Scientist: The target is dUTP diphosphatase from Pseudomonadota, with the sequence MELKVKKLHPEALLPRYGSEYAGCFDLHALLPETGGARLLPGDSLVVRTGLAFEIPASWSMDVFSRSGHGFKNGVRLANCVGIIDADYRGEVMVKLVNEGKAPLDILHGDRIAQAKLVPAPLVHFVEVEELGETARGEGGFGSTGVSA

The starting minibinder is DIKEELEEKGKRLFKEYEELMGYSFSDLIEVELEEEDGYLYVRFVSYSEDNGNEPFPMTFRFKLN

A model of the two together, with the target as the first chain:
């Protein structure tokens, strides 16, 4: 499966899978004029990737925090998960929030997020007065009680 | 004046982000700076009605030569 990607700046880095079994590919910071940024505790920062994508119809590109940022630094995406629709041709940008206690330096080319393609079929909504019955029924939040 | 030069650089940086985000930022740019380990860290702050007039900080690192 191919994902068309356009560099919007010559110093933008293409996405890369970090390992053989990576669930996501990495997105990298574009900081061509400054070379670096610092995300202070309590601040947010919108970081460019310098990339635009042609996402296939009926798919989205979902953007997540790096695990290292979350676990080590308390840094996350401001919107938790970015969902990039198939018709978006603009630059993908990442807004990071530092909820930790220490500054985080972000250099040009650093990994700032990770992403993957996710199936996103459109549905036709059909309003009904009744739903089919199941063992779970209207039960949620662990209410089924069925164990294996 | 180093502060005035940084304010002009801040204006250019926020202008770039106006185009990228579709925001409108105040021309008044607050600047705070700190020097550490041969780098200058400059915290630029502007405001926009597009985000409820909350501070919009950007801290960038510049290499000192």
């Amino acid at each position: 499966m191919e994902l068309k990607v356009k560099k919007l700046h010559p110093e933008a880095l293409l996405p890369r899978y970090g390992s053989e079994y990576a669930g996501c590919f990495d997105l990298h910071a574009l900081l061509p004029e400054t070379g670096g940024a610092r995300l202070l505790p309590g601040d947010s920062l919108v970081v460019r990737t310098g990339l635009a994508f042609e996402i296939p119809a009926s798919w989205s590109m979902d953007v997540f925090s790096r695990s290292g940022h979350g676990f080590k630094n308390g840094v996350r995406l401001a919107n938790c998960v970015g969902i990039i629709d198939a018709d978006y041709r603009g630059e993908v940008m990442v807004k990071l929030v530092n909820e930790g206690k220490a500054p985080l330096d972000i250099l040009h080319g650093d990994r700032i997020a990770q992403a993957k393609l996710v199936p996103a079929p459109l549905v036709h909504f059909v309003e009904v007065e009744e739903l089919g019955e199941t063992a779970r029924g209207e039960g949620g939040f662990g209410s089924t009680g069925v164990s294996a | 004046d180093i502060k005035e030069e940084l304010e002009e650089k801040g204006k250019r940086l926020f202008k770039e982000y106006e185009e990228l985000m579709g925001y409108s930022f105040s021309d008044l740019i607050e600047v705070e700076l700190e020097e550490e380990d041969g780098y200058l860290y400059v915290r630029f702050v502007s405001y926009s009605e597009d985000n409820g007039n909350e501070p919009f900080p950007m801290t960038f690192r510049f290499k000192l030569n």

Colleague: All structures and outcomes here are computed predictions, not measurements.

Scientist: In the binder's third strand, F60 rests against target L31, T34 and A37. What does F60S do?

Colleague: The mutant ranks lower. No reliable bound arrangement emerges, probably because a small, polar serine cannot cover the patch the ring does.

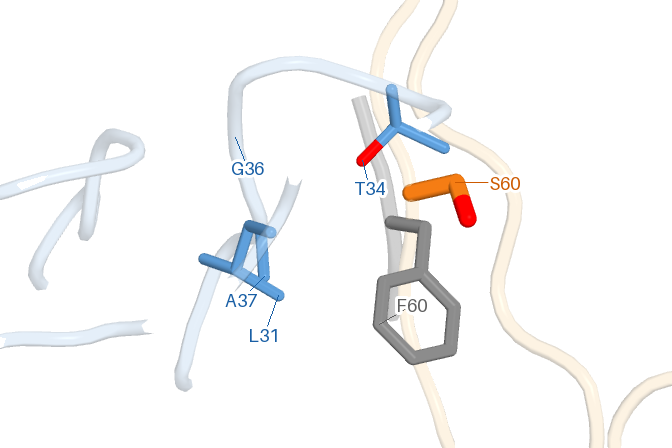
F60S near target L31, T34, G36 and A37, with the old side chain gray, the new one orange and target residues blue. Throughout, dashed lines are the polar contacts of just the one model drawn; the description keeps to bonds found in a majority of the models.

Scientist: And E8A+M58Q? Binder E8, in the helix, has no lasting target contact, while M58, in the third strand, lies against target L45.

Colleague: Predicted affinity rises sharply, making this the running best. A8 stays off the target. Q58 keeps L45, reaches target V46 and hydrogen-bonds to its backbone. Binder F56 also meets V46, though binder Y41 loses its hydrogen bond to target D105. An amide satisfying a backbone group could explain the gain, but neither edit is tested alone.

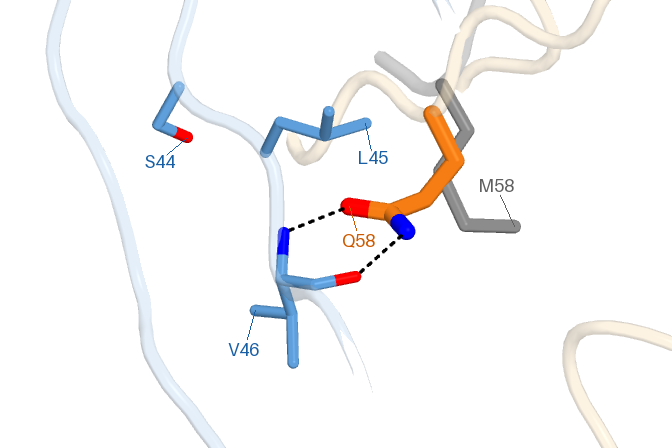
M58Q beside target S44, L45 and V46.

Scientist: Binder E34, in the first strand, doesn't engage the target consistently. What about E34Y?

Colleague: It ranks about level with the running best and isn't kept. Tyrosine hydrogen-bonds to target R38, which the binder already engages, so another partner may add little.

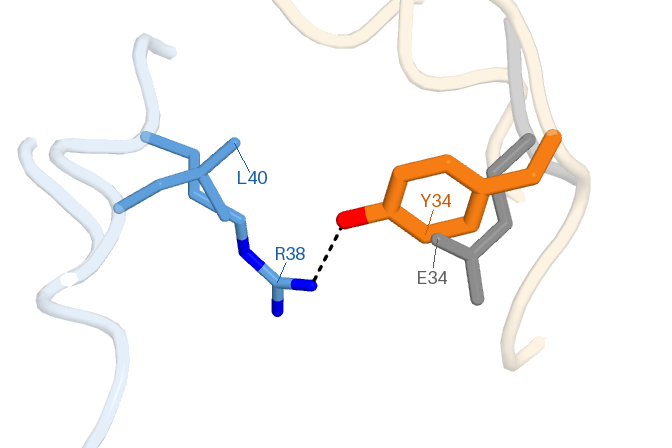
E34Y with target R38 and L40.

Scientist: E16K reverses a charge on the binder's helix, where the glutamate pairs with target R48.

Colleague: Predicted affinity falls. Lysine finds no stable partner and the binder shifts, its Y17 leaving target V46 for P32 and T34, and its L20 leaving R48 for H9. Replacing attraction to the arginine with repulsion is a plausible cause.

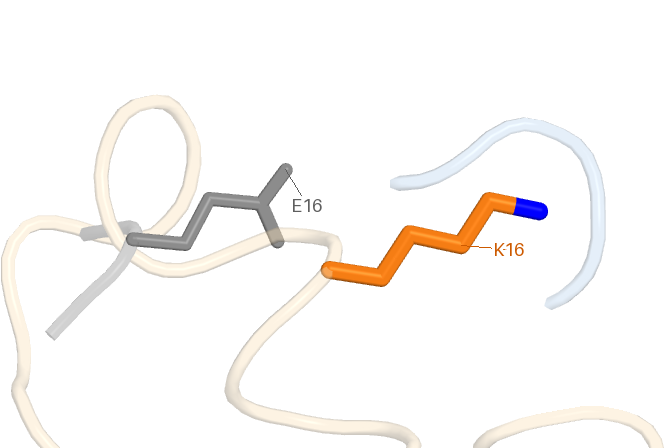
E16K, with the old binder laid onto the new pose and no target residue close enough to draw.

Scientist: How does L6Y fare? That helix leucine makes no regular contact with the target.

Colleague: This mutant ranks higher and becomes the running best. The tyrosine stays clear of the target too, so contacts don't explain the gain.

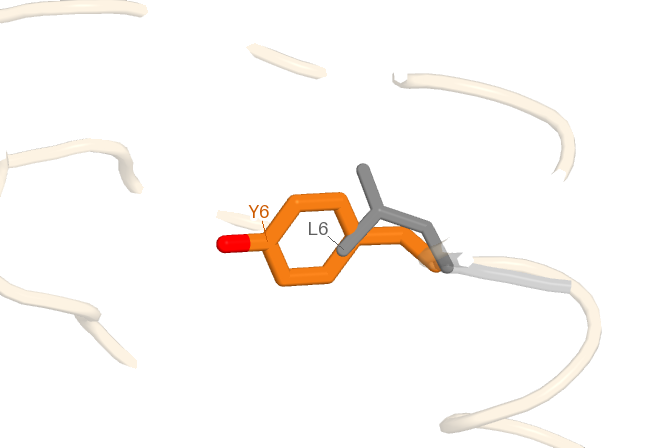
L6Y, with no target residue close enough to draw.

Scientist: Binder R61, in the third strand, touches target G36 and pairs with it backbone to backbone. What happens with R61V?

Colleague: It ranks lower. Valine pairs with both target G35 and G36 and also touches A37, but binder Y41 loses its hydrogen bond to target R38. The long, charged side chain may offer something that extra backbone pairing can't replace.

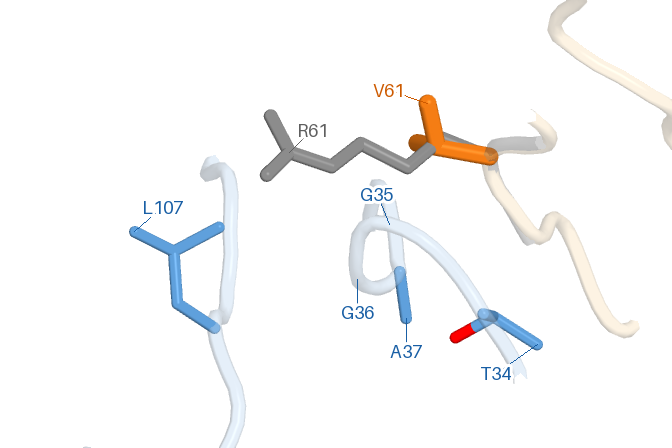
R61V among target T34, G35, G36, A37 and L107.

Scientist: Suppose binder E16, the salt-bridge partner of target R48, goes neutral with E16M?

Colleague: Predicted affinity drops. Methionine lies along R48 without the charge pairing. Binder R61 gains a hold on target G35, while binder Q58 loses its packing with V46. Since lysine also does worse, the negative charge seems useful at this stage.

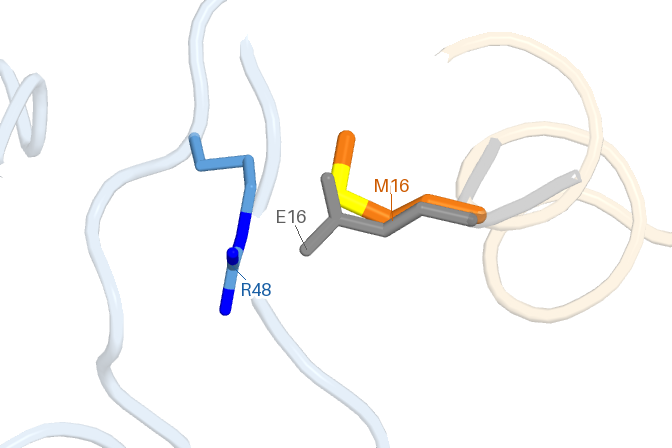
E16M next to target R48.

Scientist: What about T59I? This third-strand threonine sits against target R38, and their backbones hydrogen-bond.

Colleague: The mutant ranks far lower. Isoleucine keeps those contacts and adds target L40, but the salt bridge from binder R43 to target D43 disappears, and binder Q58 slips from its packing with V46 and bonds to the backbone of target S44. The extra bulk may disturb its neighbours.

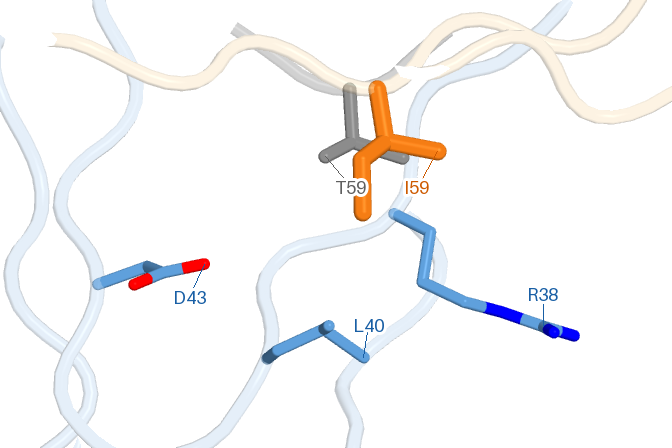
T59I with target R38, L40 and D43.

Scientist: In the same strand, binder P57 touches target D43. How does P57I compare?

Colleague: Predicted affinity rises, and this is the new running best. Isoleucine still touches D43, but contacts elsewhere rearrange. Binder K9 and L13 meet target E33, with K9 hydrogen-bonding to its backbone. Binder E16 loses its R48 salt bridge, Y17 its bond to the V46 backbone, and Q58 its contact with L45. Isoleucine suits a strand better than proline, which may let the binder settle differently.

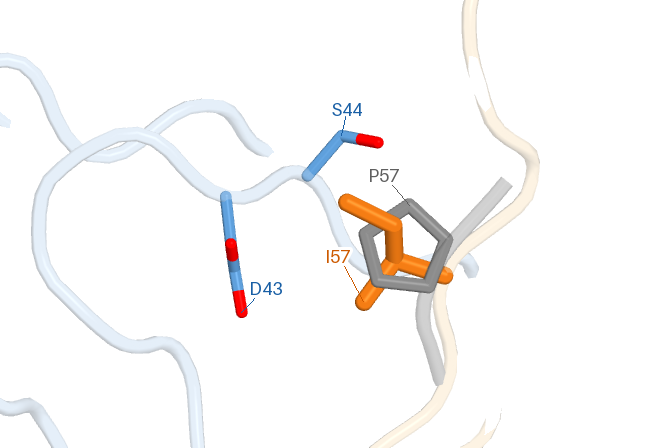
P57I beside target D43 and S44.

Scientist: On the binder's helix, L20 nestles against target R48 and M93. And L20F?

Colleague: That ranks lower. The ring touches the same residues, and binder Y17 regains its bond to the V46 backbone. However, Y17 leaves R48, binder Y41 loses packing with target D105, and binder R61 unpairs from G35. The ring may be too bulky here.

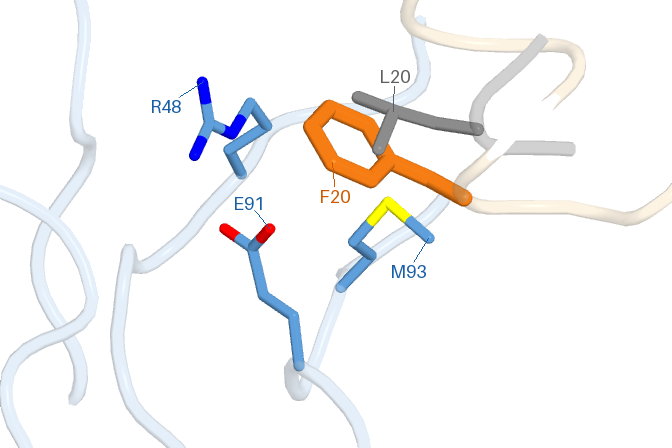
L20F with target R48, E91 and M93.

Scientist: R43E changes the second-strand arginine that forms a salt bridge with target D43.

Colleague: Predicted affinity falls steeply. The glutamate puts a negative charge beside D43, and repulsion is the likely cause. Binder K9 and L13 also let go of target E33, and regaining the E16 bridge to R48 doesn't compensate.

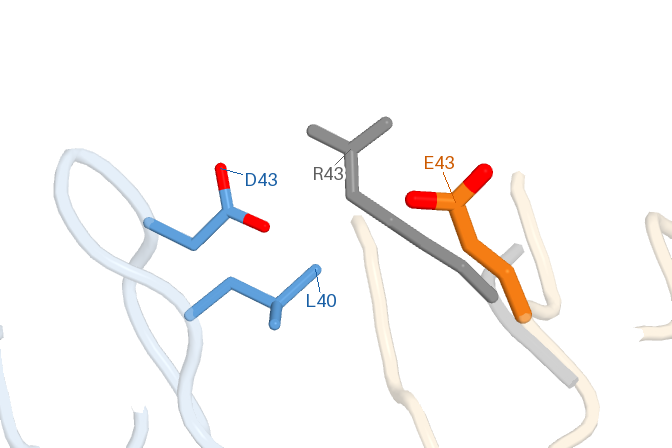
R43E near target L40 and D43.

Scientist: What comes of S24N, at a binder loop serine with no persistent target contact?

Colleague: The ranking hardly moves, so the running best stands. Asparagine finds no partner either.

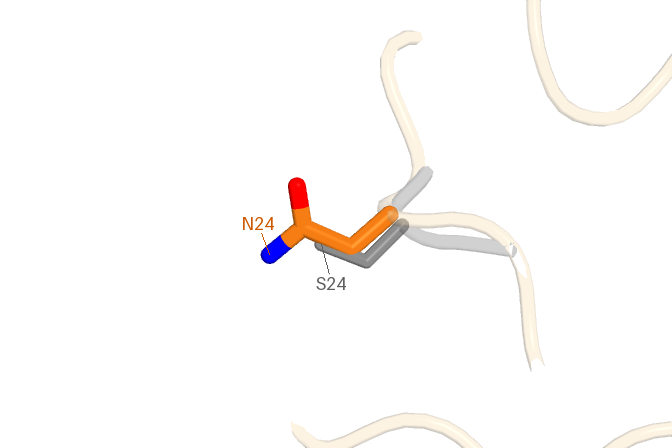
S24N, with no target residue near enough to show.

Scientist: And E34Y+E49P? Neither binder glutamate, in the first strand or in a loop, holds on to the target.

Colleague: Predicted affinity is essentially unchanged, and neither edit is kept. Y34 again hydrogen-bonds to target R38, while P49 stays out of the interface. Binder Y41 and R61 lose packing with target D105 and L107, respectively. As before, the added bond brings no evident benefit.

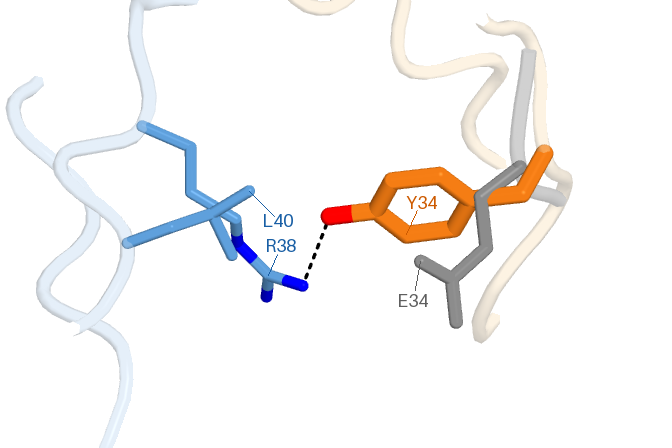
E34Y with target R38 and L40.

Scientist: Binder I57 lies against target D43. What does I57R give?

Colleague: A lower-ranking mutant. Arginine forms a salt bridge with D43, while binder R61 loses target L107. Binder R43 already pairs with that aspartate, so a branched, strand-favoring residue may be worth more than another charge.

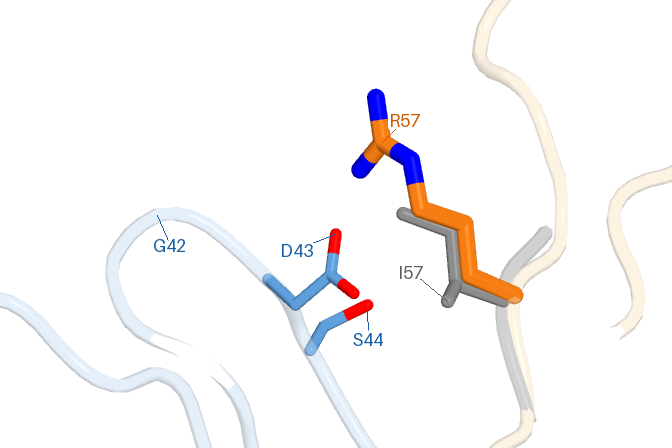
I57R beside target G42, D43 and S44.

Scientist: Binder L13, in the helix, leans on target E33. How about L13F?

Colleague: Predicted affinity declines. Phenylalanine still touches E33, but binder K9 loses its hold there. Earlier contacts return, binder E16 with target R48, Y17 with the V46 backbone and Q58 with L45, suggesting the larger side chain nudges the helix back.

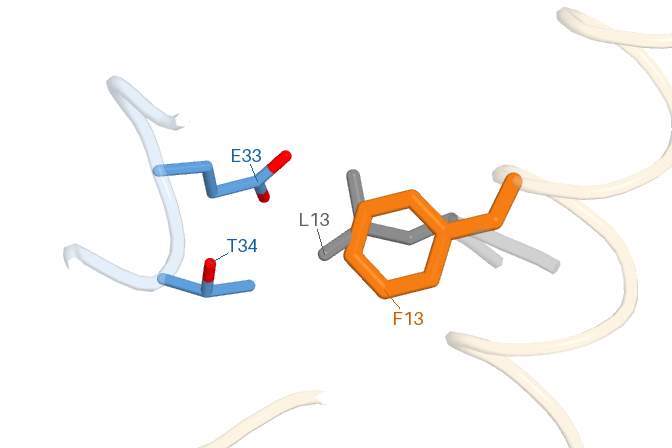
L13F near target E33 and T34.

Scientist: And L13R, replacing that same leucine against target E33?

Colleague: It ranks far lower. Arginine only grazes target E33 and T34, with no salt bridge. Binder K9 again detaches, while E16 and Y17 recover their earlier bonds. Both replacements suggest that leucine's compact, nonpolar shape helps seat the helix.

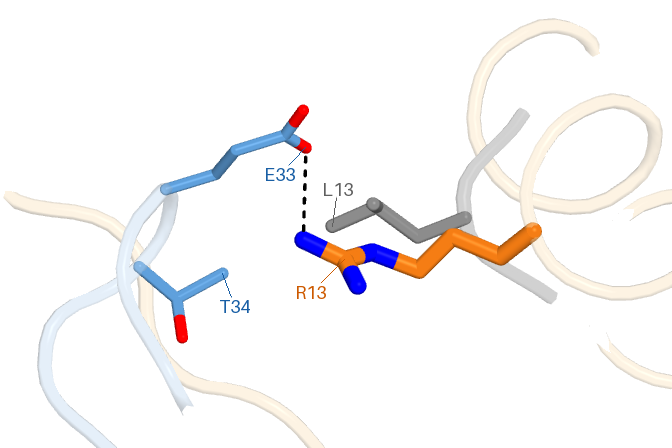
L13R near target E33 and T34.

Scientist: Which design is best overall?

Colleague: The one carrying L6Y+E8A+P57I+M58Q, which ranks far above the start and has a confidently predicted interface: DIKEEYEAKGKRLFKEYEELMGYSFSDLIEVELEEEDGYLYVRFVSYSEDNGNEPFIQTFRFKLN

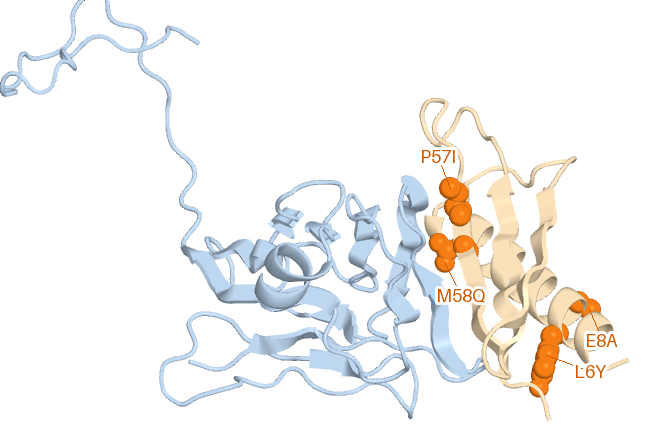
The final complex, with the target pale blue, the binder pale orange and side chains that differ from the start as orange spheres.

Scientist: So what does this target want from a binder?

Colleague: The predictions favor a strand that pairs with the backbone of target G35, G36 and R38 through binder positions 59 and 61. Along it, they favor isoleucine at 57, small threonine at 59, phenylalanine at 60 against target T34, and arginine at 61, which in the best design pairs with target D105. Glutamine at 58 bonds to the target V46 backbone, though its benefit is inseparable from E8A.

Binder position 43 should stay positive, facing target D43. Binder E36 and Y41 engage target R38, and Y17 and M21 cover V46, but those positions are untested. On the helix, leucine is preferred at 13 against target E33 and at 20 against R48 and M93. Tyrosine at 6 helps for unclear reasons. Glutamate at 16 beats lysine and methionine while it bridges to R48, although the best design lacks that bridge.

The predictions argue against an acid facing target D43, serine at binder position 60, and extra bulk at 13, 20 or 59. A new hydrogen bond or salt bridge alone, as at 34 or 57, need not raise predicted affinity.